Designing a minibinder against an eCIS core domain-containing protein

The target is the eCIS core domain-containing protein from Bradymonas sediminis.

Target sequence: MRGTDLNQRRNSASPGRKMSMLKRRLYSDERDHVLAALQASEIAPPELCQKAVDRCVLLRRTPMVGEIRGLGGGVAYAALKTRASAITLGSKVYIRREFFGDDGEIPLNLVAHEVAHVVQFSRDGMLKFLYKYLRDYMAGLLRGLGDSAAYRAIPYEVEARRVADALRMSPA

Starting binder sequence: MIEAFIKKSKLSPKVKRAALKALRVLYSWLFAAEEANDDDDDDDDDDDDDLYKIIEIIAVVFVPTIEQYEKKNQ

A model of the two together, with the target as the first chain:
């Protein structure tokens, strides 16, 4: 028998159930909760928050073992050490496989955090977001913060955590 | 490769180390996107080409910012 990566679902595609869990939009209840958190945080005008919850796509990603091509081991080490759960680019939210439940459920606080980044990309544009993210991370390091503290100090990350925290405090 | 350029630069060790860490975060977006492509039919999705271009642009325009921090660190 071949390895688990040959579970015949790759190309032969019993794609229905696995594909819907690998790549999906937010369910309506998820959108309602995340939208309320975005609005409570005043991160952006309501129309941008609504677009973000409606357009974002959740993608399961397989953790990669080893180094990033051409960069050496530093980035792979940082990602593994921080146990980064997800990364957002534009309206795509890449979430580590281990955070998807059997029915495709995902922790709402993680989703809200990442959708805040979808809003930030839409609000600021991709080039400005990425530039400021790096600038502010470097500034934290130069202040003497360790890697994890510098990540947490990035204003975009502070804002995203505020959104996730508002989810927990929703009065509903 | 911008990383090699930074390593060869005359930047102070503190600024150089911080700059290399920041650039490695930038490239983590590329790493994550490559991880996600292996089990889906994203054949009409050309975001990967745009991502490579964006990351290279950011790496290049980040160099003046690194030099600015070097001046302030002195």
């Amino acid at each position: 028998m071949r390895g688990t990566d040959l579970n015949q679902r790759r190309n032969s595609a019993s794609p229905g159930r696995k594909m819907s869990m690998l790549k999906r939009r937010l369910y309506s209840d998820e959108r309602d909760h995340v939208l309320a958190a975005l609005q409570a945080s005043e991160i952006a005008p309501p129309e941008l928050c609504q677009k973000a919850v409606d357009r974002c796509v959740l993608l399961r990603r397989t953790p990669m073992v080893g180094e990033i091509r051409g960069l050496g081991g530093g980035v792979a080490y940082a990602a593994l050490k921080t146990r980064a759960s997800a990364i957002t680019l534009g309206s795509k939210v890449y979430i580590r496989r281990e955070f998807f439940g059997d029915d495709g459920e995902i922790p709402l606080n993680l989703v809200a955090h990442e959708v805040a980044h979808v809003v930030q990309f839409s609000r600021d544009g991709m080039l400005k977001f990425l530039y400021k993210y790096l600038r502010d991370y470097m500034a934290g390091l130069l202040r003497g913060l360790g890697d994890s503290a510098a990540y947490r100090a990035i204003p975009y990350e502070v804002e995203a955590r505020r959104v996730a925290d508002a989810l927990r405090m929703s009065p509903a | 490769m911008i990383e090699a350029f930074i390593k060869k630069s005359k930047l102070s060790p503190k600024v150089k180390r911080a700059a290399l860490k920041a650039l490695r975060v930038l490239y983590s977006w590329l790493f994550a996107a490559e991880e996600a492509n292996d089990d889906d039919d994203d054949d009409d999705d050309d975001d990967d080409d745009d991502l490579y271009k964006i990351i290279e642009i950011i790496a290049v325009v980040f160099v003046p910012t690194i030099e600015q921090y070097e001046k302030k660190n002195q």

Every structure here is a prediction, and every binding outcome is computed from the modelled interface rather than measured.

1. The first candidate carries the binder edits S28->R, W29->F and I57->Q, and it scores level with the starting design. Binder S28 only grazes target I87, whereas the longer arginine reaches target A79 and T82. Phenylalanine at position 29 keeps the tryptophan's hydrophobic partners, target I87, L89, L130 and Y133, but lacks the ring NH and loses a hydrogen bond to the backbone of target T88. Position 57 stays at the fringe of target L127. Gains and losses may cancel, and the edits are not kept.

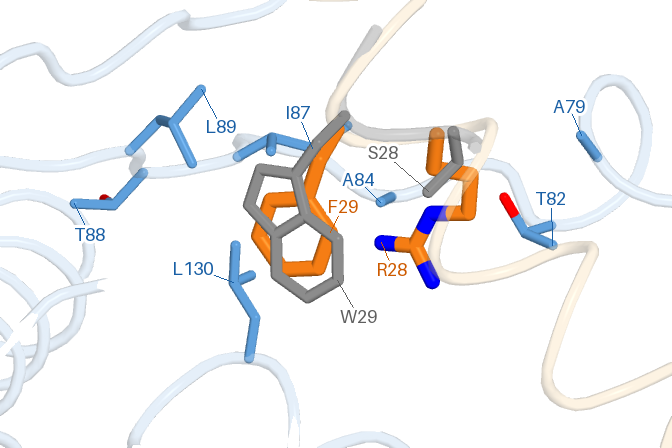
Binder edits W29->F and S28->R near target A79, T82, I87, L89 and L130, with old side chains in gray, new ones in orange and target residues in blue. Here and below, any dashes link polar atoms that lie close in one sampled model; a bond that most other predictions lack is treated as absent in the text.

2. With L26->R, Y27->W and I54->A, computed binding goes down sharply. In the starting design, binder L26 rests against target L134, binder Y27 against target L71, and binder I54 against target M126 and L127. The candidate cannot be placed reliably on the target, so its contacts are unknown. A charge beside a leucine and a shortened hydrophobic side chain are both plausible costs, although neither is tested alone.

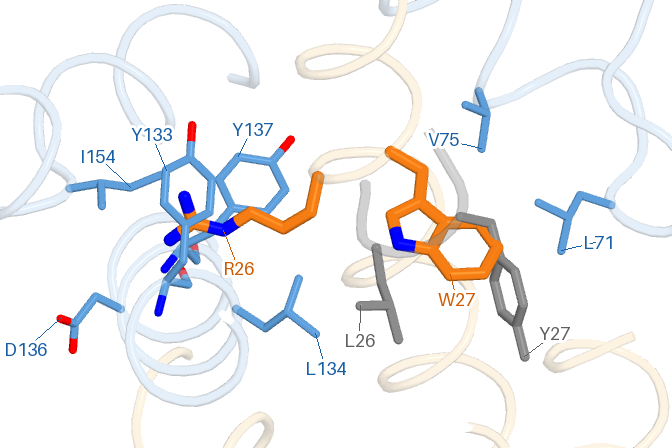
Binder edits Y27->W and L26->R, laid onto the earlier pose, near target L71, V75, L134 and Y137.

3. The combination E3->F, A32->E and I66->L scores far below the starting design. Binder A32 originally sits against target I87 and binder I66 against target M138, while binder E3 just brushes target L71. No dependable arrangement emerges for the new complex. Glutamate may be too large and polar for the alanine's place beside an isoleucine, but the other edits could contribute.

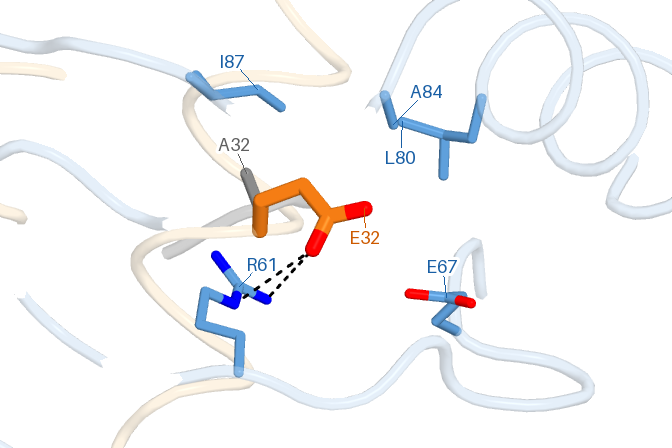
Binder edit A32->E with target R61, E67, L80, A84 and I87.

4. Making Y27->F, F31->M and V61->I is predicted to diminish binding. Position 27 still meets target L71 without its hydroxyl, and isoleucine at 61 firms up a marginal contact with target Y131. The visible loss is at position 31, where phenylalanine lies against target I68 but methionine only skims target M64 and E67. This suggests that covering target I68 is worth more than the added packing elsewhere. The starting design remains the best design so far.

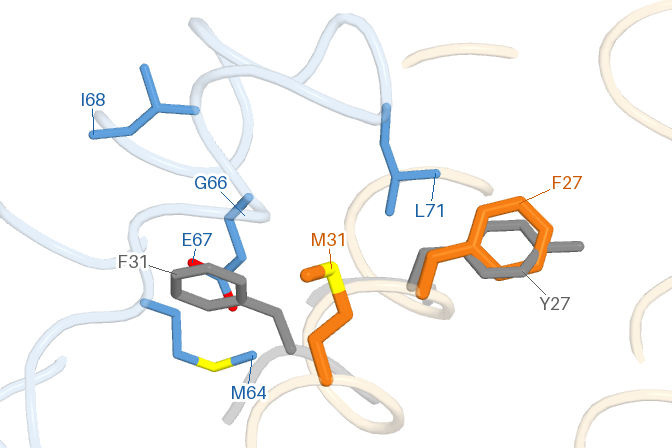
Binder edits F31->M and Y27->F with target M64, E67, I68 and L71.

5. The edits S28->F, D45->Y and F62->Q bring a large fall in computed binding. Beforehand, binder F62 lies among target Y131, L134, R135 and M138, binder D45 forms a salt bridge from a loop to target K92, and binder S28 hardly reaches target I87. The candidate's position is too uncertain to interpret. Replacing a well-packed ring with a polar amide is a likely cost, and the lost charge at 45 or the bulk at 28 may add to it.

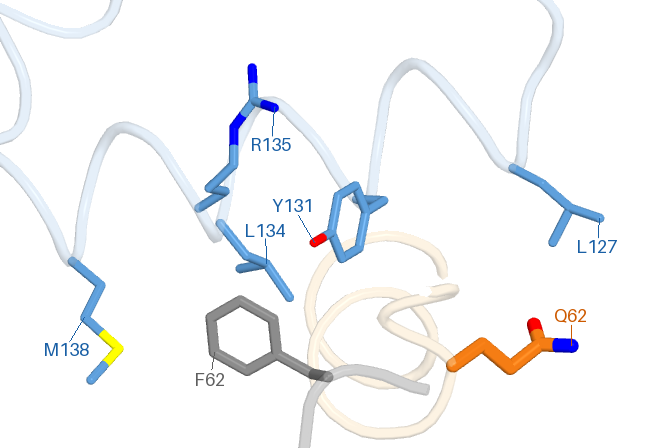
Binder edit F62->Q, superimposed on the earlier pose, with target Y131, L134, R135 and M138.

6. A candidate with R24->V, F31->V and E35->N scores far below the best design so far. Valine at 24 retains target V75 and adds target A78, and valine at 31 still meets target I68. Binder E35 lies against target T62, which the shorter asparagine scarcely reaches. Away from the edits, binder A18 loses target M138, and binder F62 loses target Y131 and R135. The local changes seem too modest for the result, so looser packing along this target helix may be the larger cost.

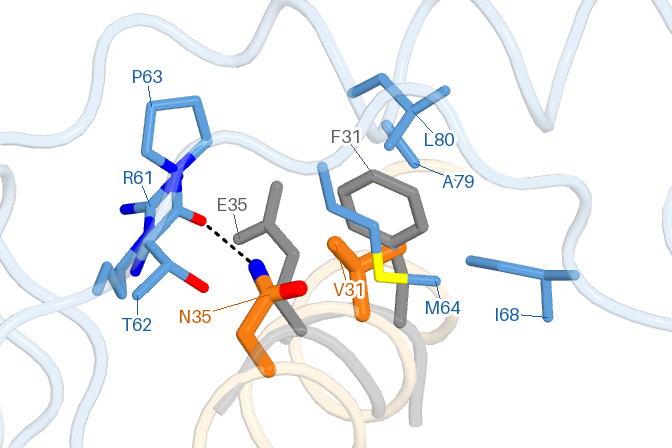
Binder edits E35->N and F31->V beside target T62, M64 and I68.

7. Together, R24->F, L26->W and A36->F are predicted to diminish binding greatly. The original residues, all on the binder's second helix, touch target V75, L134 and Y94, respectively. Each edit introduces a bulky ring, and the prediction no longer settles on a trustworthy pose. Crowding is a reasonable inference, since a hydrophobic side chain must also fit the space available. The starting design is retained.

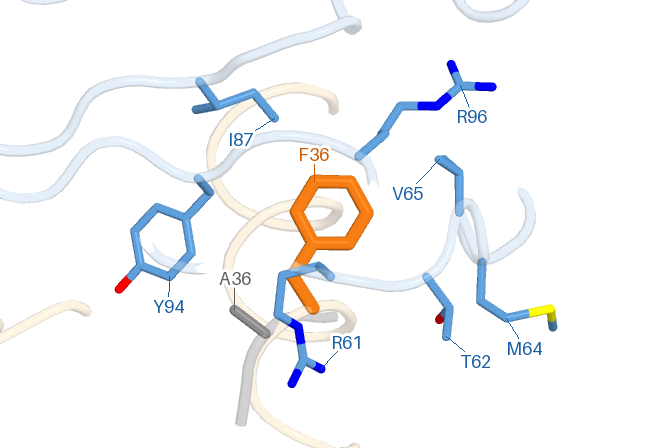
Binder edit A36->F among target R61, T62, I87, Y94 and R96.

8. With L26->V, T65->V and Y69->L, computed binding goes up. The smaller valine at 26 keeps target L134. On the third helix, binder T65 touches and hydrogen bonds to target Y131, while valine, similar in shape but nonpolar, gives up that bond and lies against target Y131, L134 and R135. Leucine at 69 keeps the tyrosine's contacts with target R135, M138 and L142, though not A139. The binder also shifts, bringing its V15 against target L142 and its A22 against target M138, while its W29 loses target I87 and the bond to target T88. Compact aliphatic groups may fit this largely hydrophobic target helix better, but no single edit can be credited. All three are carried forward.

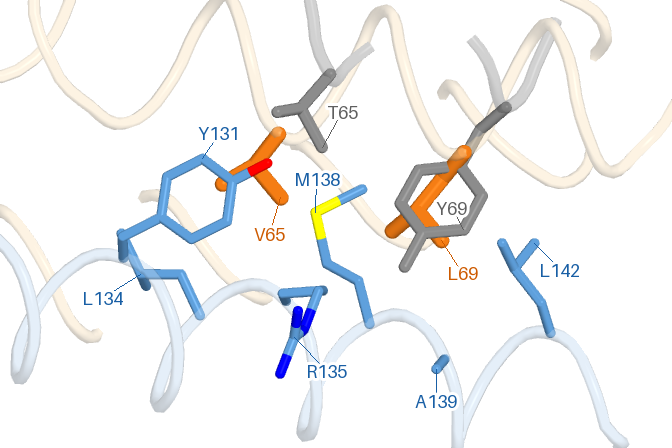
Binder edits Y69->L and T65->V along target Y131, L134, R135, M138 and L142.

9. Adding V25->Q, S28->R and Q68->D gives a candidate that scores far below the best design so far. Before the edits, binder V25 nestles among target Y133, L134 and Y137, binder S28 lightly touches target A79 and I87, and binder Q68 hydrogen bonds to target Y131. No reliable complex is predicted afterwards. In this pose, the surroundings of position 25 may be too enclosed for glutamine, or the short, charged aspartate may suit position 68 poorly. The effects cannot be separated.

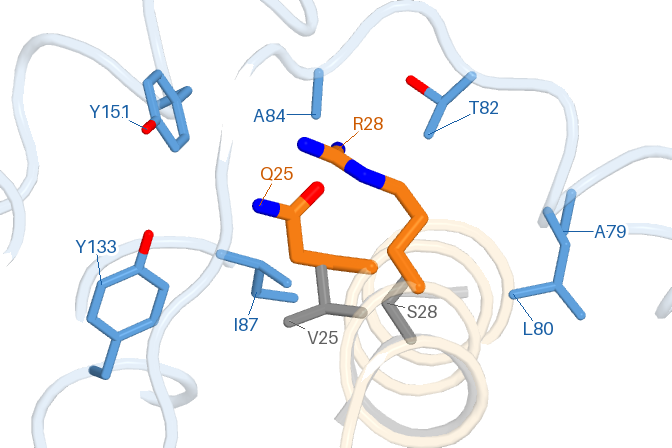
Binder edits S28->R and V25->Q near target A79, T82, I87 and Y133.

10. The edits R24->L, D47->R and Q68->K leave predicted binding essentially unchanged. Binder R24 lies against target A78 and A79, and leucine finds similarly nonpolar partners in target V75 and A79. Position 47 makes no persistent contact with either charge. Lysine at 68 loses the hydrogen bond to target Y131, which suggests that this bond is dispensable and that its loss alone would not explain the previous result. None of the edits is adopted.

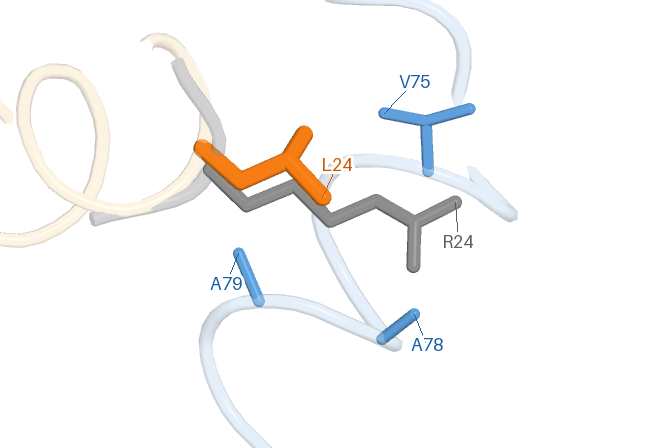
Binder edit R24->L with target V75, A78 and A79.

11. The set A18->V, R24->P and F62->Y is predicted to boost binding. Valine at 18 keeps the alanine's contacts with target L141 and L142 and extends to target M138. Proline at 24 meets target K81 in place of A78 and A79, and position 62 stays against target L134. The pose changes too: binder Y27 gains target Y77, binder L30 gains target I68 and binder I54 gains target L71, although binder E3 and L23 leave target V75. Proline can bend a helix and might encourage this shift, while valine may fill space that alanine leaves open. Their shares are unresolved, and all three enter the best design so far.

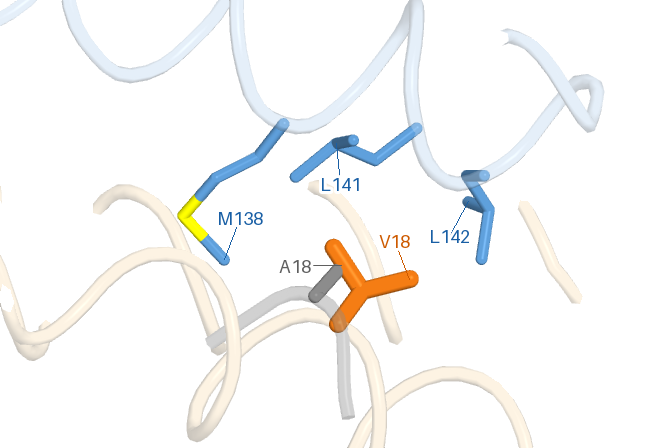
Binder edit A18->V with target M138, L141 and L142.

12. After V15->M, Y27->W and A33->I, computed binding goes down. Methionine at 15 and isoleucine at 33 turn glancing contacts with target L142 and L89, respectively, into closer packing. However, binder Y27 lies among target I68, V75 and Y77, and tryptophan trades these for target L71. The binder moves, separating its L30 from target I68, its I54 from target L71 and its V61 from target L134. The larger ring may unsettle this arrangement, outweighing gains elsewhere, and the edits are discarded.

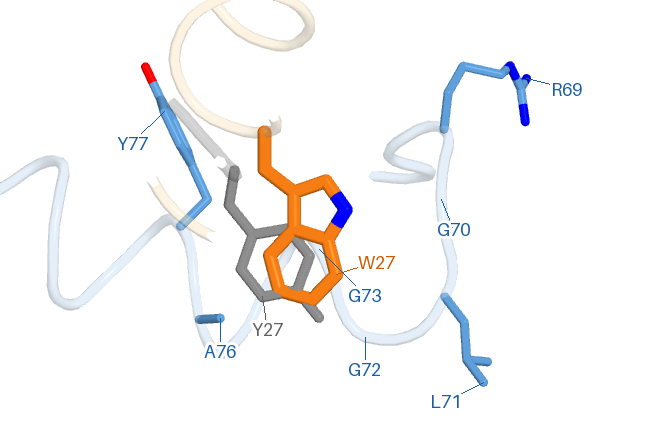
Binder edit Y27->W near target R69, G70, L71 and Y77.

13. The candidate bearing L23->Q, E35->P and Y62->R scores far below the best design so far. Binder L23 has no lasting target contact, but binder E35 rests on target Y94 and binder Y62 on target L134. The edited binder has no credible placement. As with the earlier glutamine, a strongly polar replacement for the ring at 62 may suit target L134 poorly. Proline could also distort the helix at 35.

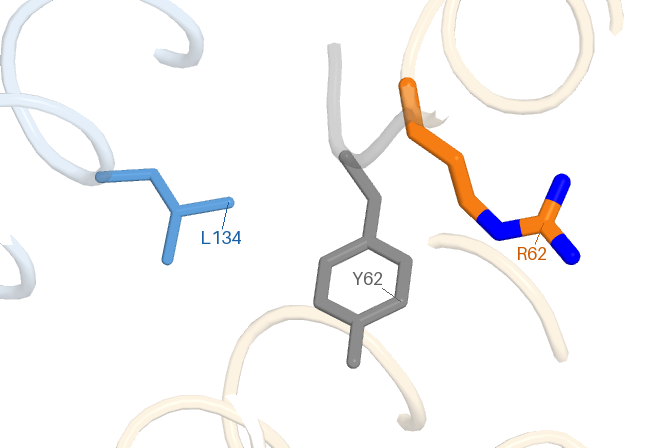
Binder edit Y62->R, overlaid on the earlier pose, beside target L134.

14. With V25->Q, S28->R and E35->L, computed binding holds about steady. Position 25 exchanges target Y137 for Y133, arginine at 28 keeps target I87 and adds T82, and leucine at 35 takes the glutamate's place against target Y94. The edits at 25 and 28 also appear in candidate 9, so they are not always harmful. The difference may lie in the accompanying edit or in the altered design that receives them. The best design so far stays as it is.

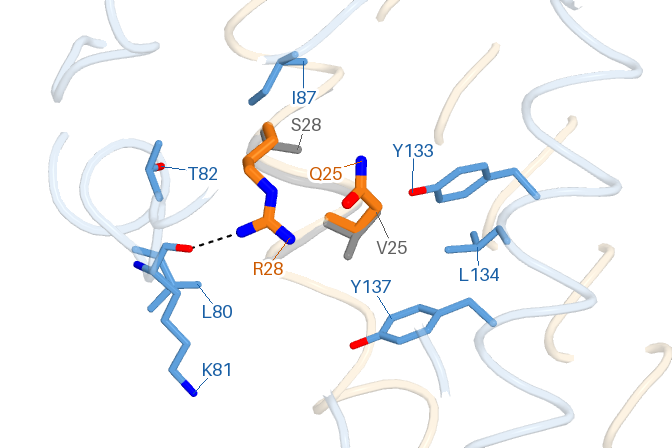
Binder edits S28->R and V25->Q with target T82, I87, Y133 and Y137.

15. Combining V25->Q, E35->L and V60->T makes no appreciable difference to predicted binding. Glutamine at 25 again moves from target Y137 to Y133, and here it also hydrogen bonds to target R83. Position 35 keeps target Y94, and position 60 remains peripheral to target L127 and Y131. A shift gives binder D45 a salt bridge to target K92 but takes binder Y27 off target Y77 and binder V65 off target L134. The new polar contacts may merely offset lost packing, and the edits are set aside.

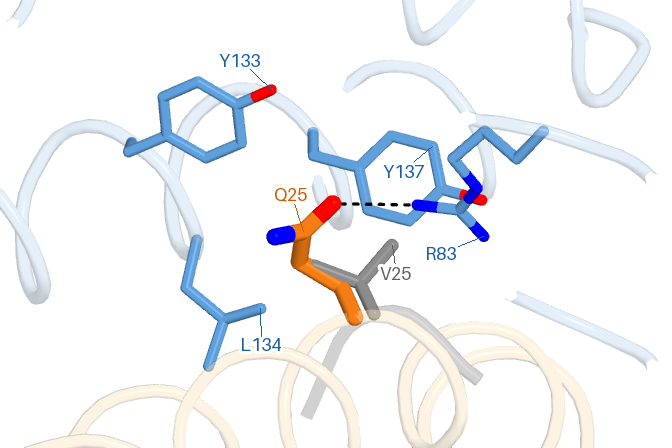
Binder edit V25->Q with target R83, Y133, L134 and Y137.

16. A candidate with I2->L, K14->R and E35->Y scores on a par with the best design so far. Position 2 loses only a faint contact with target L71. Arginine at 14, a hydrogen bond donor like lysine, preserves both the packing against target L142 and the bond to its backbone. Tyrosine at 35 lies against target Y94, as glutamate does. The nearly unchanged contacts match the outcome, and the edits are not retained.

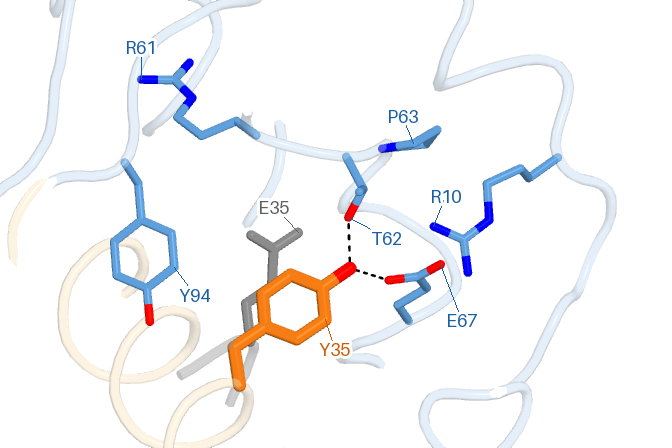
Binder edit E35->Y near target R61, T62, E67 and Y94.

The best design overall is candidate 11, which scores far above the start and has a confidently predicted interface. It carries A18->V, R24->P, L26->V, F62->Y, T65->V and Y69->L.

Final binder sequence: MIEAFIKKSKLSPKVKRVALKALPVVYSWLFAAEEANDDDDDDDDDDDDDLYKIIEIIAVVYVPVIEQLEKKNQ

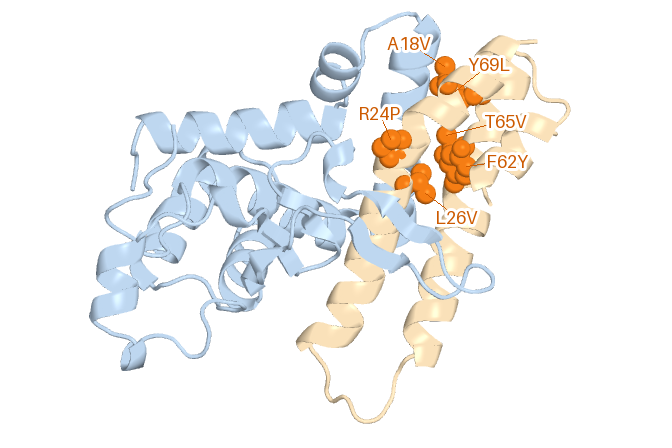
The whole final complex, with the target in pale blue, the binder in pale orange and the side chains that differ from the start as orange spheres.

The predictions favor a binder whose second and third helices cover the target's helical surface from L130 to L142. Compact aliphatic side chains suit binder positions 18, 26, 65 and 69, alongside aromatic rings at 29 and 62, although the evidence comes from grouped edits. A second patch, around target I68, L71, V75 and Y77, is served by binder Y27, L30, F31 and I54 in the pose that accompanies P24. At the margins, the favored design has a donor at 14, lysine or arginine, for the backbone of target L142, and salt bridges from binder K21 to target D147 and binder D40 to target K92. Position 35 accepts glutamate, leucine or tyrosine against target Y94.

The predictions disfavor combinations that put arginine or tryptophan at binder position 26, tryptophan at 27, glutamate at 32, or asparagine or proline at 35, as well as those that remove the ring at 31 or 62. Overall, they favor close hydrophobic fit across both patches over added bulk or extra polar contacts.